Side-chain replacements in an antibody against a lipocalin-like protein

The starting design was an antibody Fv that sat against a lipocalin-like domain-containing protein from Deefgea, making most of its contacts through heavy-chain CDR-H3. All structures and binding changes described here were computational predictions, unconfirmed by measurement.

Target sequence: MSQSSKPSMLGSWQLVTGECRDDSSGEQVQYQAVQCRSLKVLSETHFSFITYQGGEFYFAAGGRYCCEGEQYTEWLDFASHPSMQNREFVFQFRIEGDLWHNTRWENGVQVEHEIWRRLDAQ

Starting design: VH: EVQLQQSGPELVRPGASMKISCKASGYILPGAKFNWVKQSHGKNLEWIGLITPSDGDTSYNQKFKGKATLTVDKSSSTAYMELLSLTSEDSAVYYCARFEQLPGYNVPFEYWGQGTTLTVSS VL: QAVVTQESALTTSPGETVTLTCRSSTGAVTISNGANWVQEKPDHLFTGLIGGTSNRIPGVPARFSGSLIGDKAALTITGAQTEDEAIYFCALVFNGVKVFGGGTKLTVL

Predicted complex (target, then binder):
């Protein structure tokens, strides 16, 4: 039986590329330029991810997620930084083949764009 | 509970050089930058520059080029600012600060050192 | 060249809402300027409040909020308390250079 891979978020995902705004400089940071690597795993109801930057541990979190229309929402029930616990983050998302595009917007301006690729189980 | 601990107050003669240290402890994001700030006359704040611990990359306020030199010891999470050719106008309180942002969530964190008082006497 | 301007002083009372502003000499403040608000209390105690224009730094009381109002960045204290008496600095970023305003002394009587 095929798994819920069509619009489903279920599975393992590897960060391909992305960018965010660095508030201290006002510049865009390209994740590849800082050697950002991340693995995200989703069950039917929960997510977890671990991120390394420059070969060193950077950040990890896990918790509940839901998808509603074009919105992907994460609740960080656990996080490696204590101040991030219990926070909610909302992304606009779309899945295009094996690619998952996530964007986050603040005040009408895109502040982050992530692209994840689904990993085959073997 | 990131903490920034700066070296103690200094009394120096005109023409001397002085190095101020800033040691970061606690949970520290690898990509975060050490910023340096001068406070004159008990109120006015001037940004001096920043240094990125991962690659040692620096950015300076043009006013402080030639006056300040920023370095970092990544293994000890300690940033340094050397002030050259001191004059009475360099008498001030100097702060290190970290402005951090977690990737993917654009959540700011901000930490300030306790300040280092520099007095240049004649 | 950018100059960042704040009110030099404001007075409020406990329970009142007060708004501090942050103006740029180069034009309207936008989110690209990454407005940052910092509180200074006696003995050089600096505490960050807001980064990225509107994002409250974790641990900062909910009465503090940041926004853009017209052409300026703004810090709003909803229901001011006596411990909010302090100097408040804003900082804006221009082409990678951080520029502080002159600070607003807030008195809460």
């Amino acid at each position: 039986m095929s798994q819920s891979s069509k619009p489903s978020m279920l599975g393992s995902w590897q960060l391909v590329t992305g960018e965010c705004r660095d508030d201290s400089s006002g510049e865009q940071v390209q994740y590849q330029a800082v050697q950002c690597r991340s693995l995200k795993v989703l069950s039917e109801t929960h997510f977890s991810f671990i991120t390394y930057q420059g070969g060193e541990f950077y950040f990890a979190a896990g918790g509940r997620y839901c998808c509603e229309g074009e919105q992907y929402t994460e609740w960080l029930d656990f996080a490696s930084h204590p101040s991030m616990q219990n926070r909610e983050f909302v992304f606009q998302f779309r899945i295009e083949g094996d690619l998952w595009h996530n964007t986050r917007w603040e005040n009408g301006v895109q502040v982050e764009h992530e692209i994840w690729r689904r990993l085959d189980a073997q | 509970e990131v903490q920034l601990q700066q070296s103690g107050p200094e009394l120096v003669r005109p023409g001397a050089s002085m190095k101020i240290s800033c040691k970061a402890s606690g949970y520290i994001l690898p990509g975060a930058k050490f910023n340096w700030v001068k406070q004159s006359h008990g109120k006015n704040l001037e940004w001096i520059g920043l240094i990125t611990p991962s690659d040692g990359d620096t950015s300076y306020n043009q006013k402080f080029k030639g006056k300040a030199t920023l370095t970092v010891d990544k293994s000890s999470s300690t940033a340094y600012m050397e002030l050259l050719s001191l004059t009475s106008e360099d008498s001030a309180v100097y702060y290190c600060a970290r402005f951090e942002q977690l990737p993917g969530y654009n959540v700011p964190f901000e930490y300030w050192g306790q300040g280092t008082t520099l007095t240049v006497s004649s | 060249q950018a100059v960042v301007t704040q009110e030099s002083a404001l007075t409020t009372s406990p329970g009142e809402t007060v708004t501090l502003t942050c103006r740029s000499s180069t034009g309207a403040v936008t989110i690209s300027n990454g407005a940052n608000w910092v509180q200074e209390k006696p003995d050089h105690l600096f505490t960050g409040l807001i980064g990225g224009t509107s994002n409250r730094i974790p641990g900062v009381p909910a009465r503090f909020s940041g926004s853009l109002i017209g052409d300026k960045a703004a810090l709003t204290i909803t229901g001011a308390q006596t411990e909010d008496e302090a100097i408040y600095f804003c900082a804006l970023v221009f082409n990678g250079v951080k520029v502080f305003g002159g600070g607003t002394k807030l008195t809460v009587l």

Numbering runs sequentially along each chain rather than following an antibody scheme. Heavy-chain L102, Y105, V107 and F109 lay against a largely hydrophobic target surface that included F49, F59, L76, M84 and F89. Heavy-chain Y27 and P30 met the target's Y58, while the light chain made scattered contacts. Each trial was built on the best design so far, the incumbent, and compared with it.

The first trial was light-chain I31T. The isoleucine touched the target's V109 and hydrogen-bonded through its backbone to target R21. Predicted binding was essentially unchanged, so the starting design stayed. Threonine only grazed R21, which suggested that the original contacts contributed little.

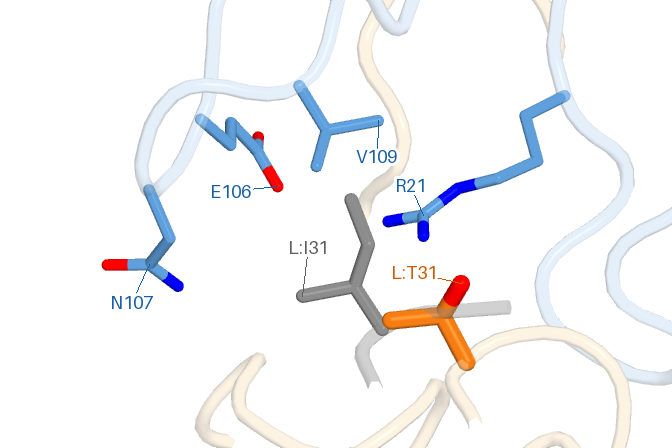
Light-chain I31T near target R21 and V109, with the old side chain gray, the new one orange and target residues blue. Only one of the repeated predictions is pictured each time, with dashes for its possible hydrogen bonds; the text follows the consensus of the predictions, so the two can differ.

Next came light-chain P58L, at a proline resting against the target's S83. The variant performed on a par with the incumbent in silico and was not kept. Leucine met the same serine and found no new partner, so its extra hydrophobic bulk apparently had little use.

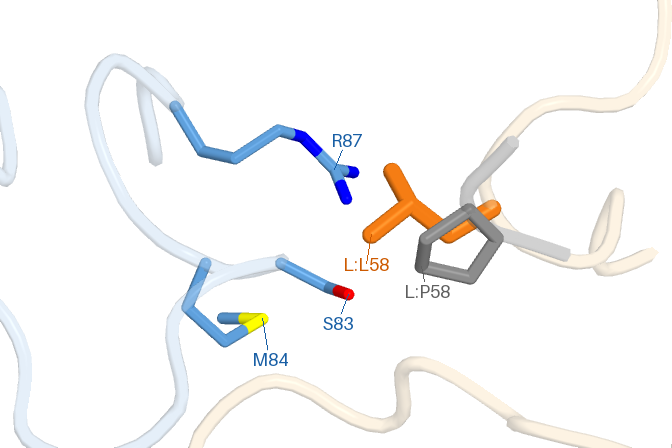
Light-chain P58L with target S83, M84 and R87.

The third trial combined heavy-chain S54R and P103L. The serine, in CDR-H2, had no steady target contact, while the CDR-H3 proline lay against target Y31 and Y58. The pair was predicted to bind far more tightly and became the incumbent. Arginine reached the target's Q53. Leucine kept the proline's partners, added target C20 and V29, and formed a backbone hydrogen bond to Y58. A longer side chain and a freer backbone may have suited this spot, but neither replacement was tested alone, so the credit could not be divided.

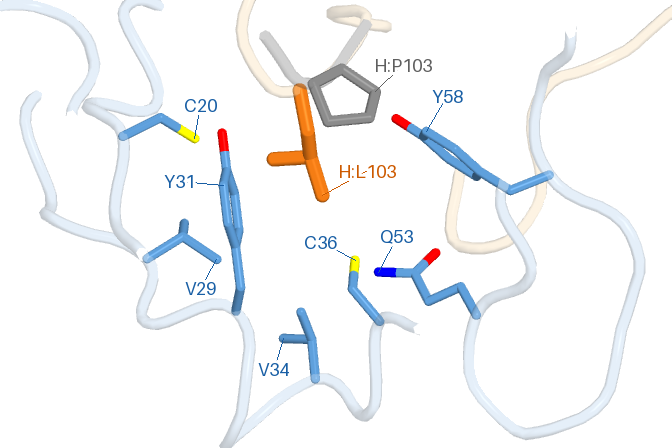
Heavy-chain P103L among target C20, V29, Y31 and Y58.

Heavy-chain G104H followed, at a CDR-H3 glycine whose backbone then hydrogen-bonded to the target's R104. It outperformed the incumbent in silico by a wide margin and was carried forward. Histidine nestled among target F49, T51, Y58 and F59 and hydrogen-bonded to T51. Its ring probably filled space that glycine had left empty, offering a flat face to the aromatic residues and a polar edge to the threonine.

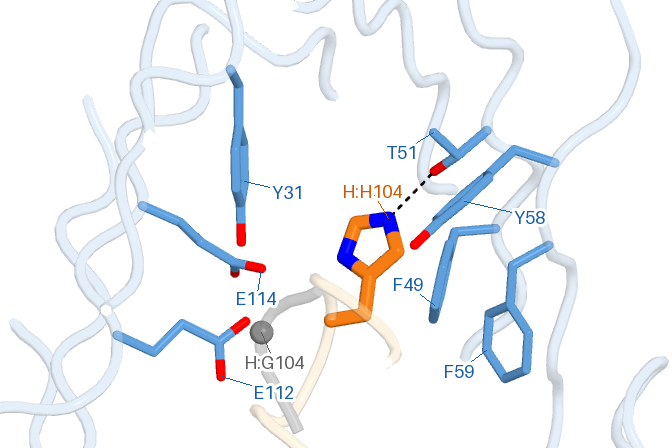
Heavy-chain G104H among target F49, T51, Y58 and F59.

The fifth trial, heavy-chain P53R, replaced a CDR-H2 proline with no steady hold on the target. This design was predicted to bind more tightly and took over as incumbent. Arginine formed a salt bridge with the target's E56, and heavy-chain Y27, L29 and P30 gained contacts with target F57, Y58 and E56, respectively. The charge pairing likely helped, perhaps also by settling CDR-H1 against that strand.

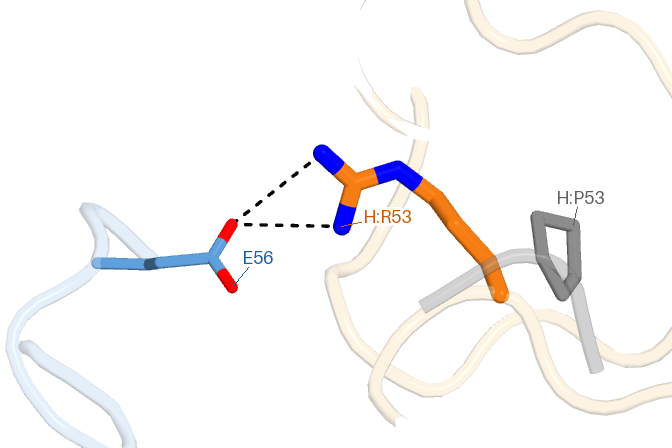
Heavy-chain P53R beside target E56.

Heavy-chain R53L and N106S were then tried together. The arginine held the bridge to target E56, and the CDR-H3 asparagine now lay against target C20 and V111. The combination underperformed in silico and was dropped. Leucine made no steady contact, whereas serine stayed against V111 and hydrogen-bonded to the target backbone there and at R21. Losing the salt bridge was a plausible cause, consistent with the previous trial, though the serine's effect was not isolated.

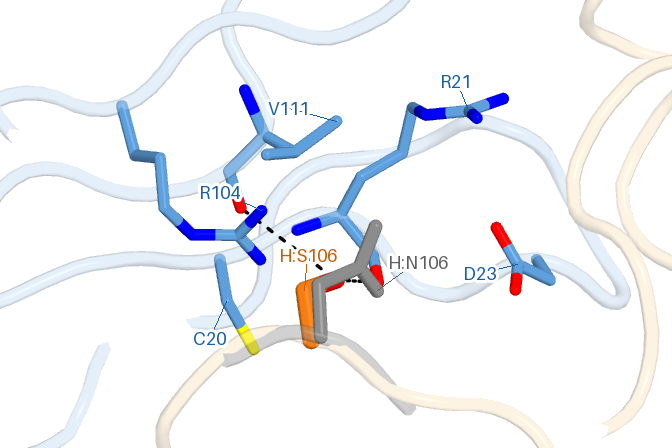
Heavy-chain N106S near target C20, R21 and V111.

In the seventh trial, heavy-chain L29K changed a CDR-H1 leucine that touched the target's Y58. Weaker binding was predicted, and leucine stayed. Lysine still reached Y58, but heavy-chain Y27 lost its contact with target F57 and its hydrogen bond to target S80. The flexible, charged side chain may have supported the loop less well.

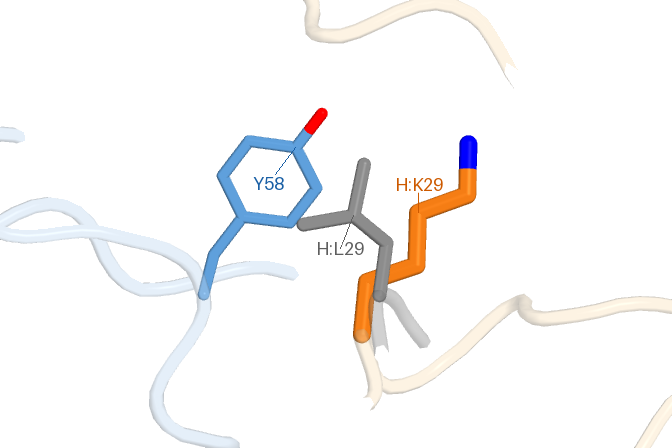
Heavy-chain L29K beside target Y58.

Heavy-chain L102R altered the CDR-H3 leucine lying against target Y58, F59 and M84. The variant was predicted to bind far more weakly and was discarded. Arginine kept only F59, a contact that heavy-chain H104 lost. Placing a charge in this hydrophobic patch probably carried a cost in shed water, on top of the poorer fit.

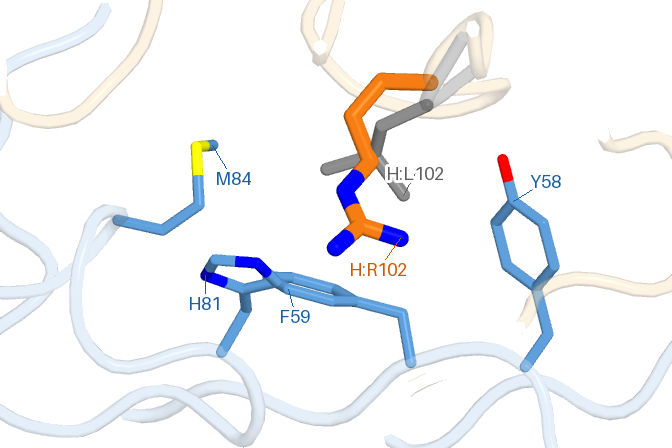
Heavy-chain L102R among target Y58, F59 and M84.

The ninth trial was heavy-chain Y111D, at the end of CDR-H3, where tyrosine only brushed the target's H81. It underperformed the incumbent in silico and was not retained. Aspartate had no steady target contact, and heavy-chain Q101 slipped away from target D22. These small changes did not clearly explain the result, although the tyrosine may have helped support the loop.

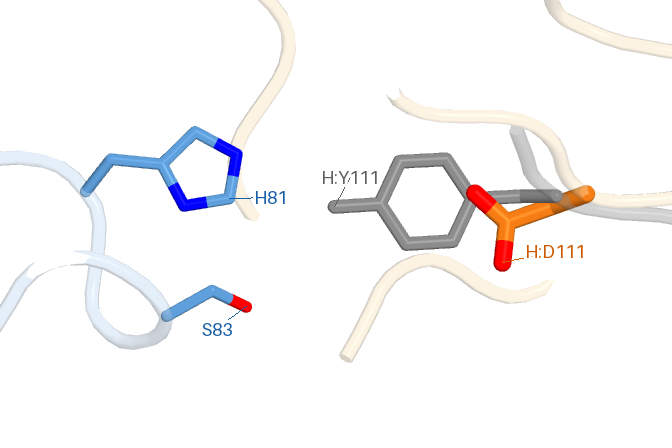
Heavy-chain Y111D near target H81 and S83.

Heavy-chain P30W came next, replacing a CDR-H1 proline in contact with target E56 and Y58. The design was predicted to bind more weakly, so proline remained. Tryptophan spread across target V34, Q35, Q53, G54 and E56 but left Y58, and heavy-chain Y27 lost target F57. The broader, mostly polar surface apparently did not make up for disturbing the loop's fit.

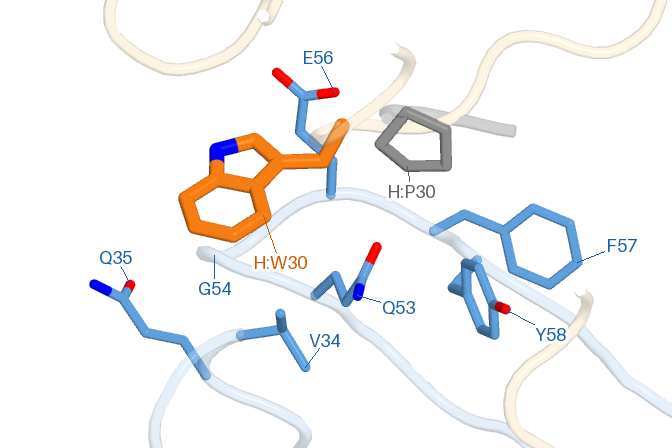
Heavy-chain P30W with target V34, Q35, Q53, E56 and Y58.

The eleventh trial, heavy-chain H104G, restored the original glycine. In the incumbent, the histidine sat among target F49, Y58 and F59 and hydrogen-bonded to target T51 and E114. The reversion underperformed in silico, and histidine was kept. Glycine made backbone hydrogen bonds to target Y31 and E112, but these seemed a poor substitute for the ring, in agreement with the fourth trial.

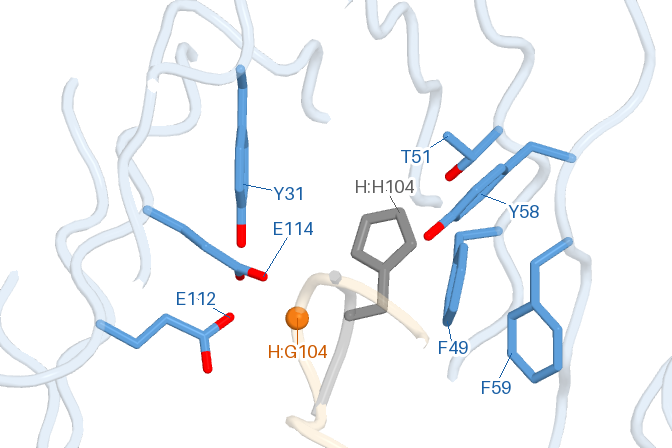
Heavy-chain H104G with target Y31, F49, T51, F59, E112 and E114.

Heavy-chain L103K changed a leucine that now touched target C20 and Y31, with backbone hydrogen bonds to target Y31 and Y58. Predicted binding was about the same, and the incumbent stood. Lysine preserved these interactions and also reached target V34. Its hydrocarbon stem could probably stand in for leucine while the charged tip stayed in water.

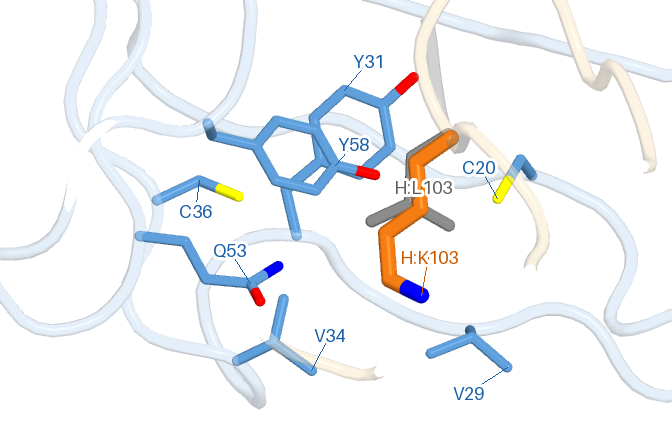
Heavy-chain L103K among target C20, Y31, V34 and Y58.

The thirteenth trial paired heavy-chain N106D with light-chain S32K. The asparagine contacted target C20 and V111, and the CDR-L1 serine skimmed target S24, S25 and G26. Together they roughly matched the incumbent in silico and were not adopted. Aspartate sat close to the like-charged target D23, while lysine made only glancing contact with S25 and G26. Either both replacements mattered little or their effects offset each other.

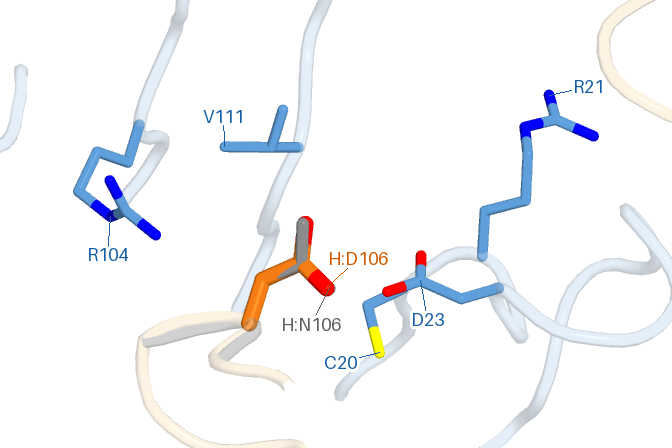
Heavy-chain N106D near target C20, D23 and V111.

Heavy-chain Y105F removed the hydroxyl from a CDR-H3 tyrosine. Its ring lay among target F49, F59, L76, M84, F89 and F91, and its hydroxyl hydrogen-bonded to target E74. Far weaker binding was predicted, and tyrosine stayed. Phenylalanine kept the ring contacts and the backbone hydrogen bonds to target R104 and E112, but lost the bond to E74. That likely left a charged group without its partner in hydrophobic surroundings, where such a loss is especially costly.

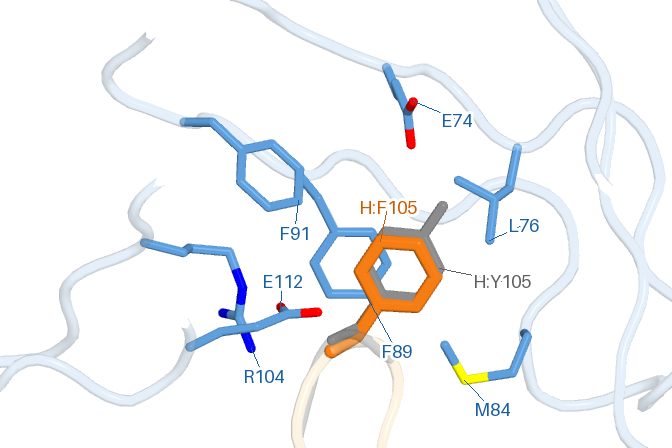
Heavy-chain Y105F with target E74, L76, M84, F89 and F91.

The best design overall came from the fifth trial. It carried heavy-chain P53R, S54R, P103L and G104H with the light chain unchanged, and was predicted to bind far more tightly than the start, with a confidently modelled interface.

Final design: VH: EVQLQQSGPELVRPGASMKISCKASGYILPGAKFNWVKQSHGKNLEWIGLITRRDGDTSYNQKFKGKATLTVDKSSSTAYMELLSLTSEDSAVYYCARFEQLLHYNVPFEYWGQGTTLTVSS VL: QAVVTQESALTTSPGETVTLTCRSSTGAVTISNGANWVQEKPDHLFTGLIGGTSNRIPGVPARFSGSLIGDKAALTITGAQTEDEAIYFCALVFNGVKVFGGGTKLTVL

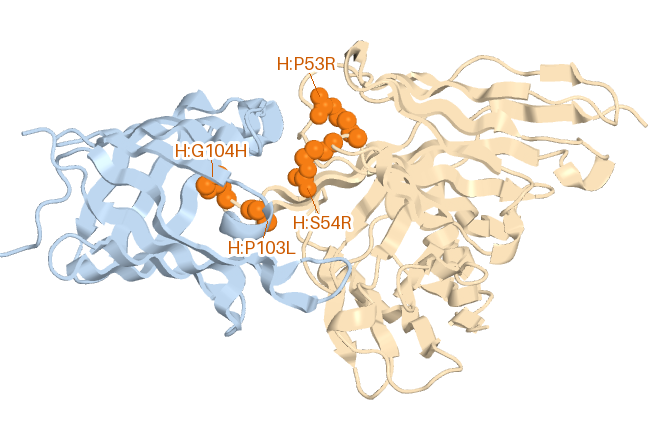
The final complex, with the target pale blue, the binder pale orange and side chains that differ from the start as orange spheres.

For this target, the predictions favored an interface carried by heavy-chain CDR-H3. They called for a hydrophobic side chain such as leucine at heavy-chain 102, against target Y58, F59 and M84, and a ring able to hydrogen-bond, such as histidine, at heavy-chain 104, near target T51 and E114. Heavy-chain 105 needed tyrosine, with its hydroxyl reaching target E74. Heavy-chain 103 accepted leucine or lysine. Outside that loop, the predictions favored arginine at heavy-chain 53, opposite target E56, while arginine at heavy-chain 54 was supported only in combination with P103L. The light-chain replacements tried offered no evident gain.

The changes to avoid, by these predictions, were all in the heavy chain: arginine at 102, glycine at 104, phenylalanine at 105, aspartate in place of Y111, and lysine or tryptophan in place of L29 and P30, respectively. The preferred side chains filled the target's aromatic surface while giving its nearby glutamates a polar or positive partner.